# A nanobody against a Roadblock/LAMTOR2 domain

The starting design is a nanobody (VHH) modelled against a Roadblock/LAMTOR2 domain-containing protein from Roseobacter.

Target: MSVKDRLDGFRTRFAGCKAVAFADLSTGMVLSSSTREKTTQEHLDALCQKATVSLNGDDATRVAAAFSTSRCMPQTAVLFDRTQQYCFVRSAHDNKEALCILCDSDAPVTDIMAAAVQVLDAIGMEV

Starting nanobody: QVQLQESGGGLVQAGGSLRLSCAASGNSSSIEVLGWYRQAPGKEREFVAAIDINGYSKYADSVKGRFTISRDNAKNTVYLQMNSLKPEDTAVYYCASLISGYWGQGTQVTVSS

This is the structural model for those sequences.
């Protein structure tokens, strides 16, 4: 099963999921994606950039240092605006990789993040 | 499994150009995102450029405007055109599959002043 097939399965599992991207945060490269509607590369790049800022940015580093007896980077992040939620989940298998998820404002974020961990684990076992 | 074979390295004067090639083989998903990394003596391996199957590319800031990555999907081959080369570009250049994490053996690029 390809990464693309896994992302398609993830997106269709949640009615509120508009887009999911598997990205390498160290390069900014979207490695694979699944979108409900046609989506420009610029929008996918913006989603990846939000993940990078949230999981690897200076604010994330300061928060990790402030709240941890170890200096751990965040494994997850959720952002909100009036119309959308963004869910970012770091791979346990490769800390430069993440799922970047855009969903409706009322989407079940906890369930989405749990499913995202499962998808990342499956991808990590194949590579 | 992925196999990656680099070629095109060599010695060039500063300001010169070289073109690297990488022939890739493997299952289709593992070669959809290909790229180049480089490692100078005593330094960590660093990202240079990557390109996906649709031709979308990303570059490290240090090479933007001087290097161009491209691919020929019929041959599963990725190219790195390196222009305006500087001594700082001296390194072993590795072709990589970004999805699978596999690397080629590398090709040496040496830029003399």
């Amino acid at each position: 099963m390809s990464v693309k097939d896994r992302l398609d399965g993830f997106r269709t599992r949640f009615a509120g999921c508009k887009a999911v991207a598997f990205a390498d945060l160290s390069t900014g490269m979207v490695l694979s994606s699944s979108t409900r509607e046609k989506t420009t590369q610029e929008h996918l790049d913006a989603l990846c950039q939000k993940a990078t800022v949230s999981l690897n940015g200076d604010d994330a580093t300061r928060v990790a240092a402030a709240f941890s007896t170890s200096r751990c980077m965040p494994q997850t992040a959720v952002l909100f605006d009036r119309t959308q939620q963004y869910c970012f989940v770091r791979s346990a298998h490769d800390n430069k990789e993440a799922l970047c998820i855009l969903c409706d404002s009322d989407a079940p974020v906890t369930d989405i993040m749990a499913a995202a961990v499962q998808v990342l684990d499956a991808i990590g076992m194949e590579v | 499994q992925v196999q990656l074979q680099e070629s095109g390295g060599g010695l060039v004067q500063a300001g010169g150009s070289l073109r690297l090639s990488c022939a890739a083989s493997g299952n289709s998903s593992s070669i959809e995102v290909l790229g180049w990394y480089r490692q100078a003596p005593g330094k960590e391996r660093e990202f240079v450029a990557a390109i996906d199957i649709n031709g979308y590319s990303k570059y490290a800031d240090s090479v933007k405007g001087r290097f161009t990555i491209s691919r020929d999907n019929a041959k599963n081959t990725v190219y790195l055109q390196m222009n305006s080369l500087k001594p700082e570009d001296t390194a072993v250049y590795y072709c990589a599959s970004l999805i699978s994490g596999y690397w080629g053996q590398g090709t040496q690029v040496t830029v003399s002043s």

Numbering runs sequentially along each chain and follows no antibody scheme. All structures and binding changes described here are computed predictions, not observations.

The nanobody sits over a strand bearing the target's M29 and L31. Binder V33 in CDR1 and L98 in CDR3 lie against both, I99 against L31, and framework F47 against target T27. From CDR2, D52, Y56 and K58 all meet target M29. Y56 also reaches the target's helical Q41 and hydrogen-bonds to its D45, with which K58 forms a salt bridge.

## The margin of CDR1

Round 1 makes S28D, at a CDR1 serine with no lasting target contact. The mutation is predicted to loosen the nanobody's grip. The aspartate finds no partner either, so the contacts do not explain the loss.

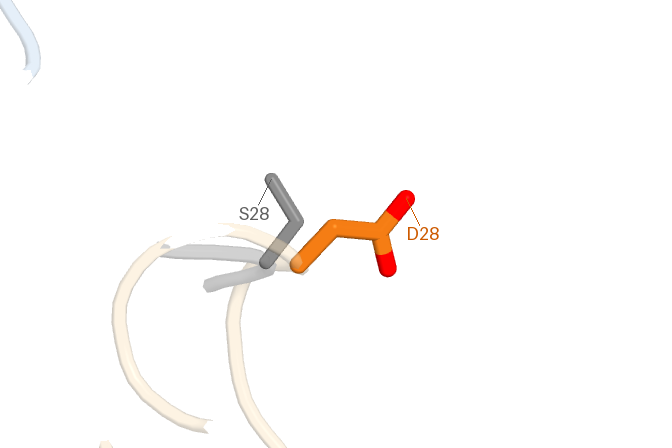
S28D, with no target residue near enough to draw; in the close-ups the old side chain is gray, the new one orange and target residues blue. Dashes in these pictures mark polar contacts in a single prediction; only those that persist from model to model count as bonds in the text.

Round 2 returns to the starting design for I31F, at another CDR1 residue that stays clear of the target. Predicted affinity falls sharply. The phenylalanine makes no steady contact, and its bulk may instead disturb the loop's shape.

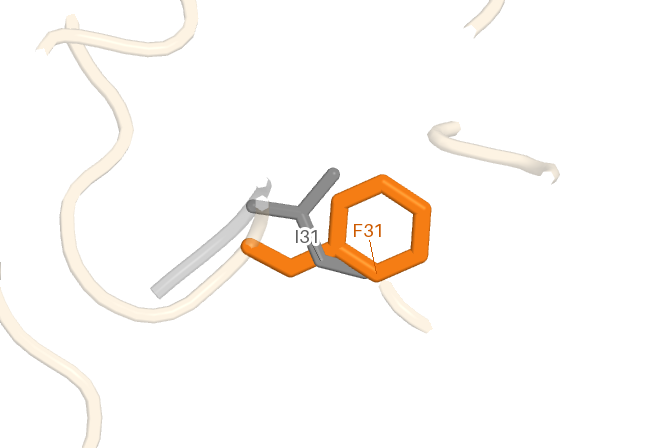
I31F, with no target residue close enough to show.

## CDR3 and the hydrophobic strand

In round 3, L98F replaces the leucine lying against target M29 and L31. Modelled binding is greatly reduced. The ring only grazes target D24, L31 and E97, and binder D52 loses its contact with M29. A broad, rigid side chain probably cannot settle where leucine does.

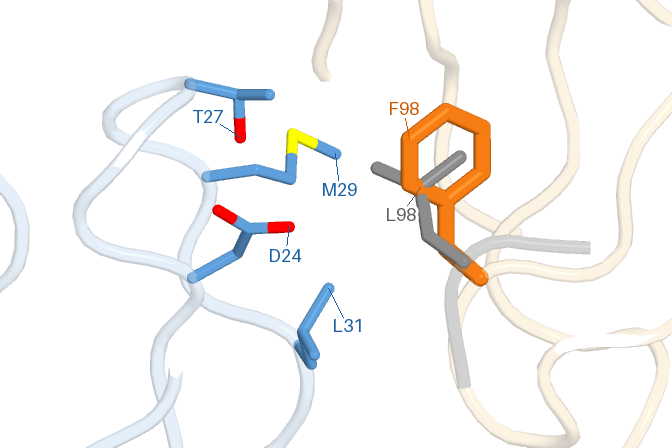
L98F beside target D24, T27, M29 and L31.

Round 4 tests L98R at the same contact with target M29 and L31. The computed change is a large decrease in binding. No reliable pose emerges, plausibly because a long, charged side chain suits this nonpolar patch poorly.

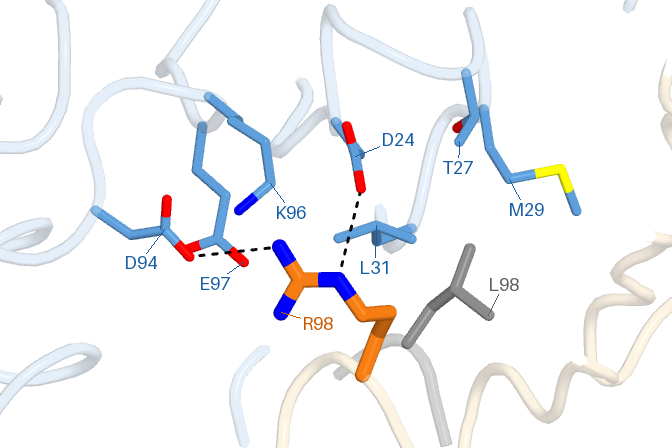
L98R with target D24, T27, M29, L31 and E97 among the residues drawn.

Round 5 makes I99L, where the binder's isoleucine rests on target L31. The variant shows much weaker predicted binding, and it cannot be placed with confidence. Since the two residues are isomers, the position of the branch seems to matter.

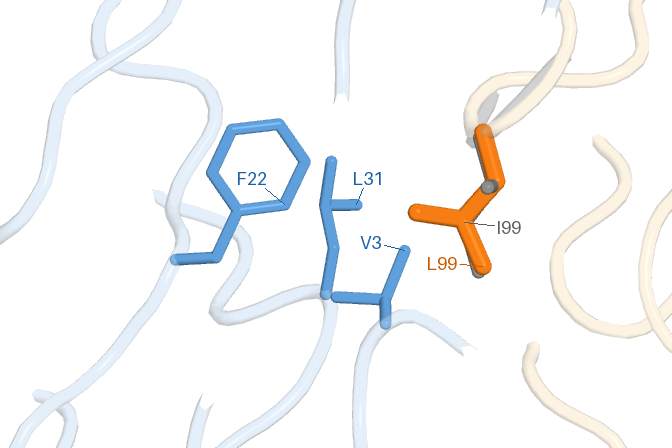
I99L near target V3, F22 and L31.

Round 6 introduces Y102R at the end of CDR3, where the tyrosine has no stable target contact. Predicted affinity is higher than that of the starting design, and Y102R is carried forward. The arginine also stays off the target, leaving the gain unexplained by contacts.

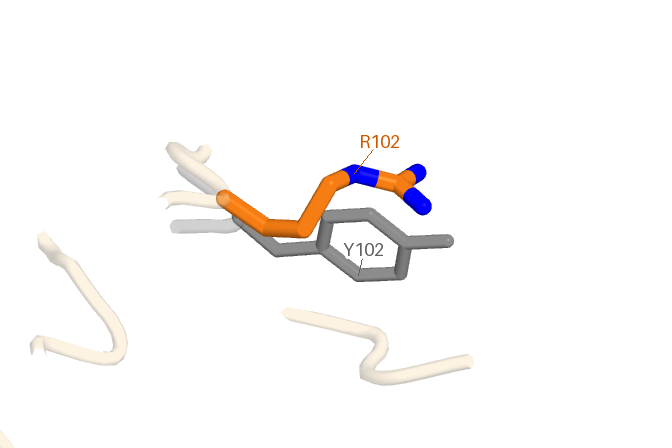
Y102R, with no target residue within drawing distance.

## CDR1 and the target's amino terminus

Round 7 repeats S28D, now with R102 present and the serine still free of the target. The predicted grip is about the same, and the mutation is not kept. Aspartate again has no partner, and it helps in neither background.

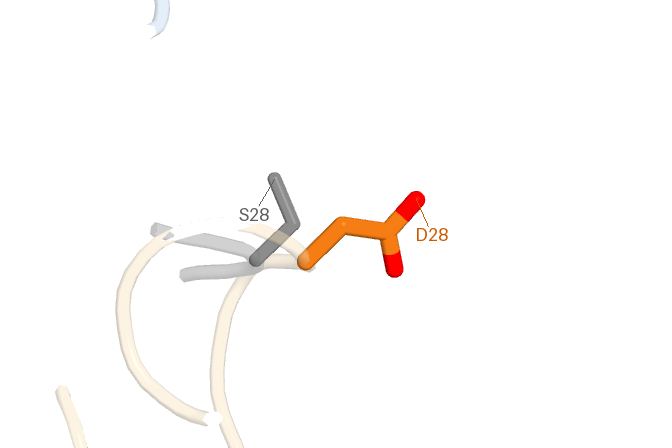
S28D, again with no target residue near enough to draw.

In round 8, S29D replaces a binder serine that hydrogen-bonds to the backbone of target V3. The result is a gain in predicted affinity, and S29D joins Y102R in the best design so far. Aspartate keeps the hydrogen bond and also packs against target S2 and V3. Its negative charge may suit the start of this helix, where backbone NH groups tend to be exposed and target K4 lies close.

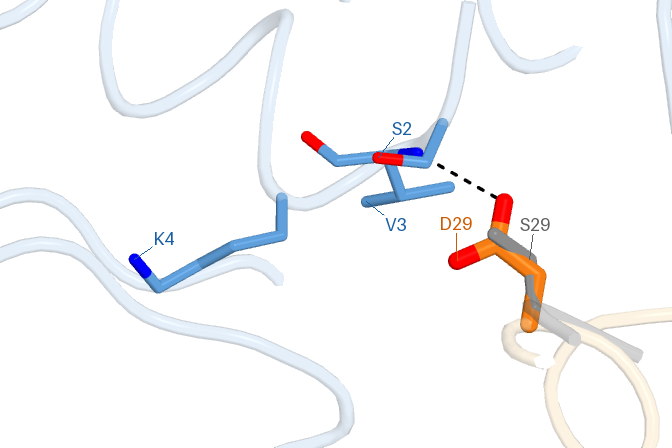
S29D beside target S2, V3 and K4.

## CDR2 and the neighbouring helix

Round 9 makes Y56S, at a CDR2 tyrosine that in the best design so far leans on target Q41. Binding is expected to be roughly maintained, and the tyrosine stays. Serine still touches Q41, suggesting that the ring is dispensable in this background.

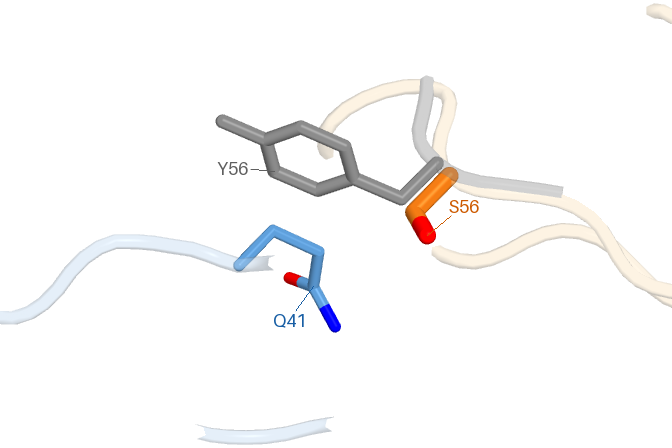
Y56S next to target Q41.

Round 10 tries K58L, removing the binder lysine that lies along target G28 and M29 and pairs with D45. Computed binding drops steeply. No dependable pose is found; leucine offers a nonpolar surface but cannot supply the salt bridge, a likely cause.

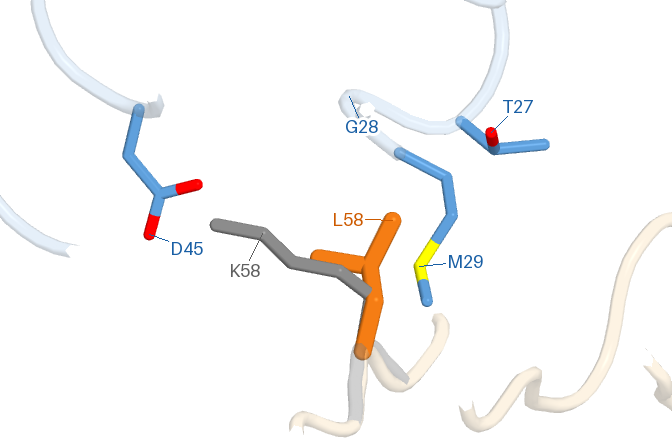
K58L, laid onto the earlier design's pose, with target T27, G28, M29 and D45.

In round 11, K58N replaces the same lysine, with its contacts to target G28, M29 and D45. This variant shows reduced binding in the model. Asparagine touches M29 and hydrogen-bonds to the backbone of target T27, but has no link to D45. That polar contact may explain why it suffers less than leucine, while lysine's reach and charge appear better than either.

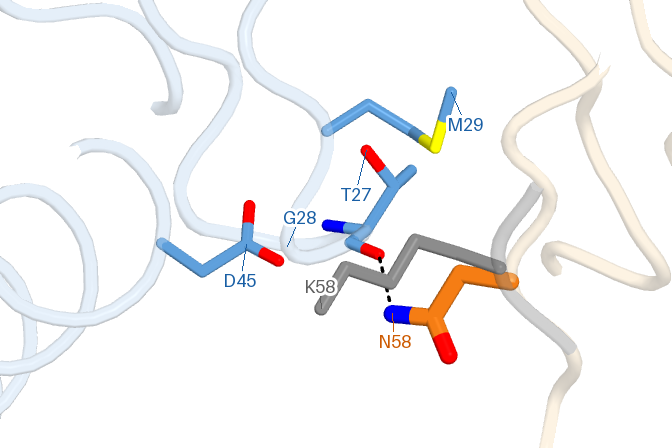
K58N with target T27, G28, M29 and D45.

## The CDR1 contact with target S2 and V3

Round 12 makes D29R, reversing the charge of the binder residue that packs on target S2 and V3 and bonds to the V3 backbone. Predicted affinity is far lower. Arginine retains only the S2 contact. Serine and aspartate can both accept a backbone hydrogen bond through their side chains, whereas arginine cannot and may also be repelled by target K4.

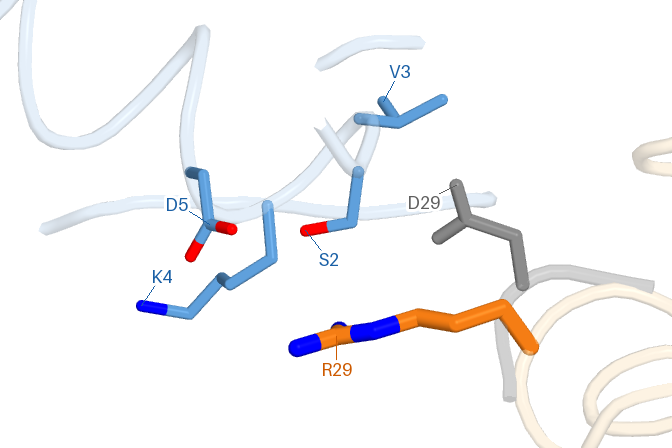
D29R near target S2, V3, K4 and D5.

## Around target M29 and L31

Round 13 tests I51L, at a CDR2 isoleucine that only brushes target M29. The mutation is predicted to loosen the grip severely, and the pose becomes uncertain. So faint a contact hardly accounts for this; the isoleucine may instead support CDR2 from within.

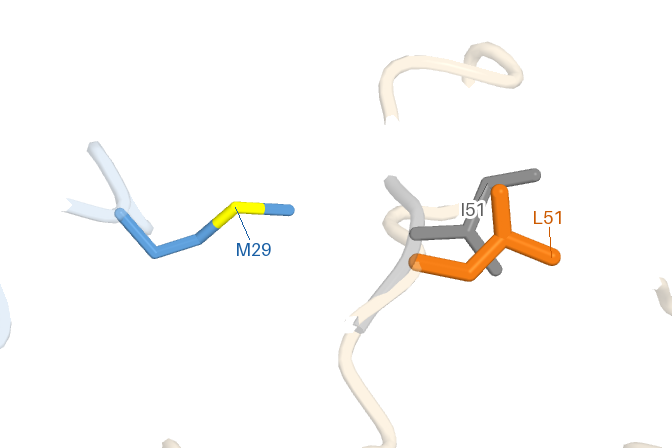
I51L near target M29.

In round 14, I99A trims the CDR3 side chain resting on target L31. Predicted affinity shows a loss. Alanine makes only glancing contact with target L31 and E97. Taken with I99L, this suggests that the position needs both isoleucine's bulk and its shape.

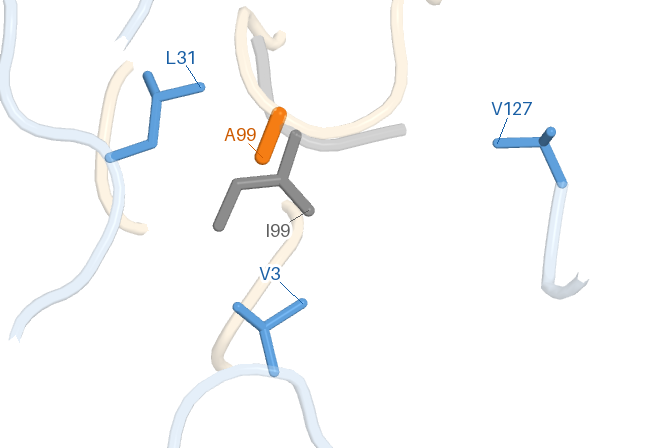
I99A with target V3, L31 and V127.

Round 15 makes D52Y, at a CDR2 aspartate that now just skims target M29 and Q41. Modelled binding is strongly reduced. Yet tyrosine packs against target M29, V30 and Q41 and hydrogen-bonds to Q41 and the V30 backbone, while binder K58 gains a bond to the target's G28 backbone. These added contacts do not explain the loss, and they show that a busier interface need not be a better one.

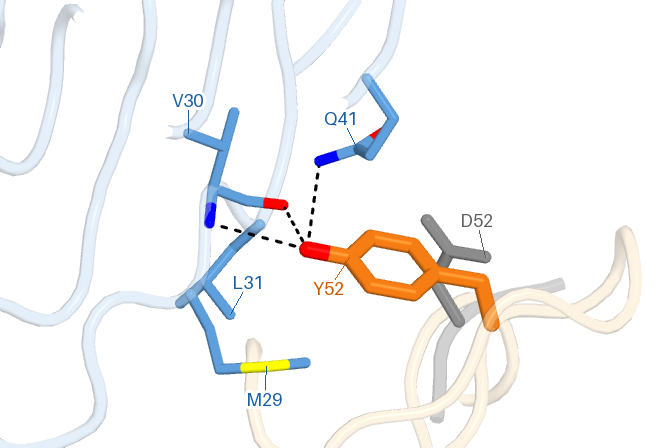
D52Y among target M29, V30, L31 and Q41.

Round 16 introduces E32D, shortening a CDR1 glutamate that lightly touches target L31. Computed binding increases, and E32D is kept alongside S29D and Y102R. The aspartate has no steady target contact, but binder S28 now meets target S2, and binder D29 gains a hydrogen bond to the backbone of target K4. The shorter side chain may let CDR1 settle closer to the start of that helix.

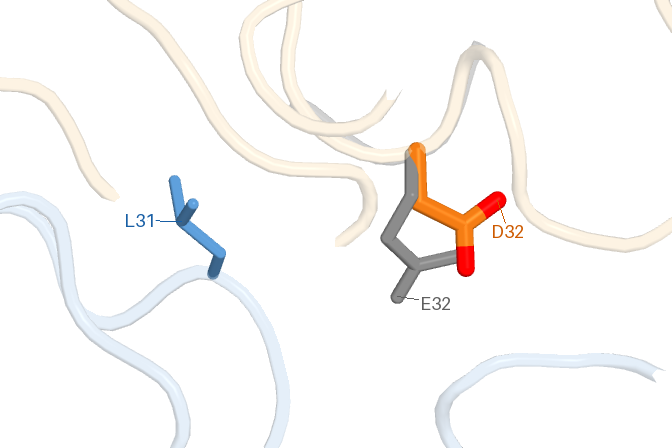
E32D near target L31.

Round 17 makes I51V, at the binder isoleucine that brushes target M29. The variant shows essentially unchanged predicted binding, so isoleucine remains. Valine makes the same faint contact. Both residues branch at the beta carbon and leucine does not, which may be what this position needs.

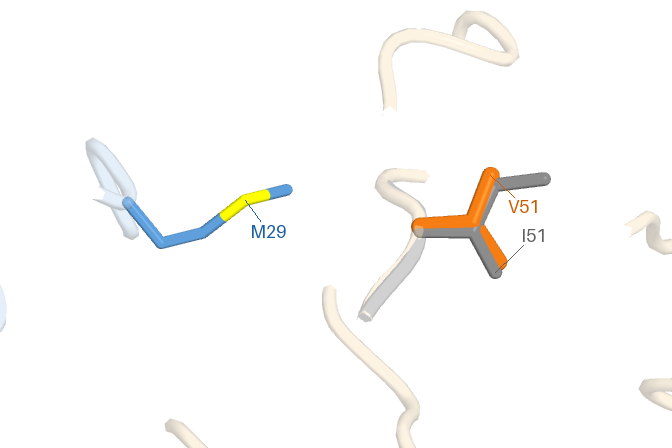
I51V near target M29.

## The assembled interface

The best design overall carries S29D+E32D+Y102R. It has a confidently modelled interface and is predicted to bind far better than the starting design.

Final nanobody: QVQLQESGGGLVQAGGSLRLSCAASGNSDSIDVLGWYRQAPGKEREFVAAIDINGYSKYADSVKGRFTISRDNAKNTVYLQMNSLKPEDTAVYYCASLISGRWGQGTQVTVSS

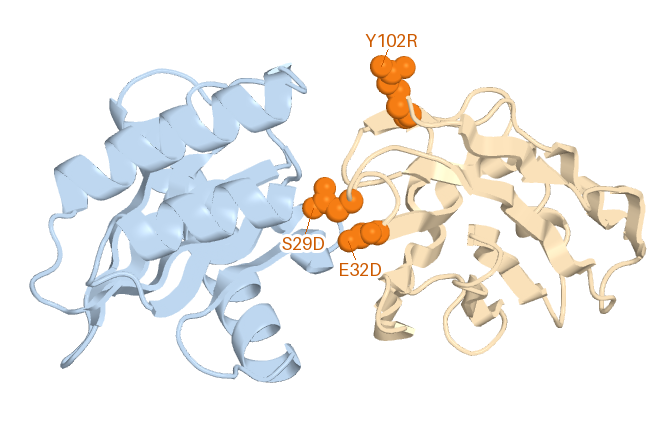
The final complex, with the target pale blue, the binder pale orange and the side chains that differ from the start as orange spheres.

## What this target wants from a binder

The predictions favor closely fitted aliphatic side chains over target M29 and L31: leucine at binder position 98 and isoleucine at 99. Binder V33, A50 and F47, none of them varied, complete the cover of this strand and the adjoining T27. Lysine is preferred at binder position 58, beside target G28 and M29, although its salt bridge to D45 is not evident in the final model. There Y56 bonds to D45, though serine was tolerated in its place earlier.

At the target's S2, V3 and K4, the predictions favor aspartate at binder position 29, hydrogen-bonding to the backbone and apparently helped by a short aspartate at 32. They also prefer a beta-branched residue at 51 and, for reasons the contacts do not reveal, arginine at 102.

They disfavor aromatic rings at binder positions 31, 52 and 98, arginine at 29 or 98, neutral replacements for K58, and alanine at 99. Even the modest exchange of isoleucine for leucine is predicted to be costly at both 51 and 99.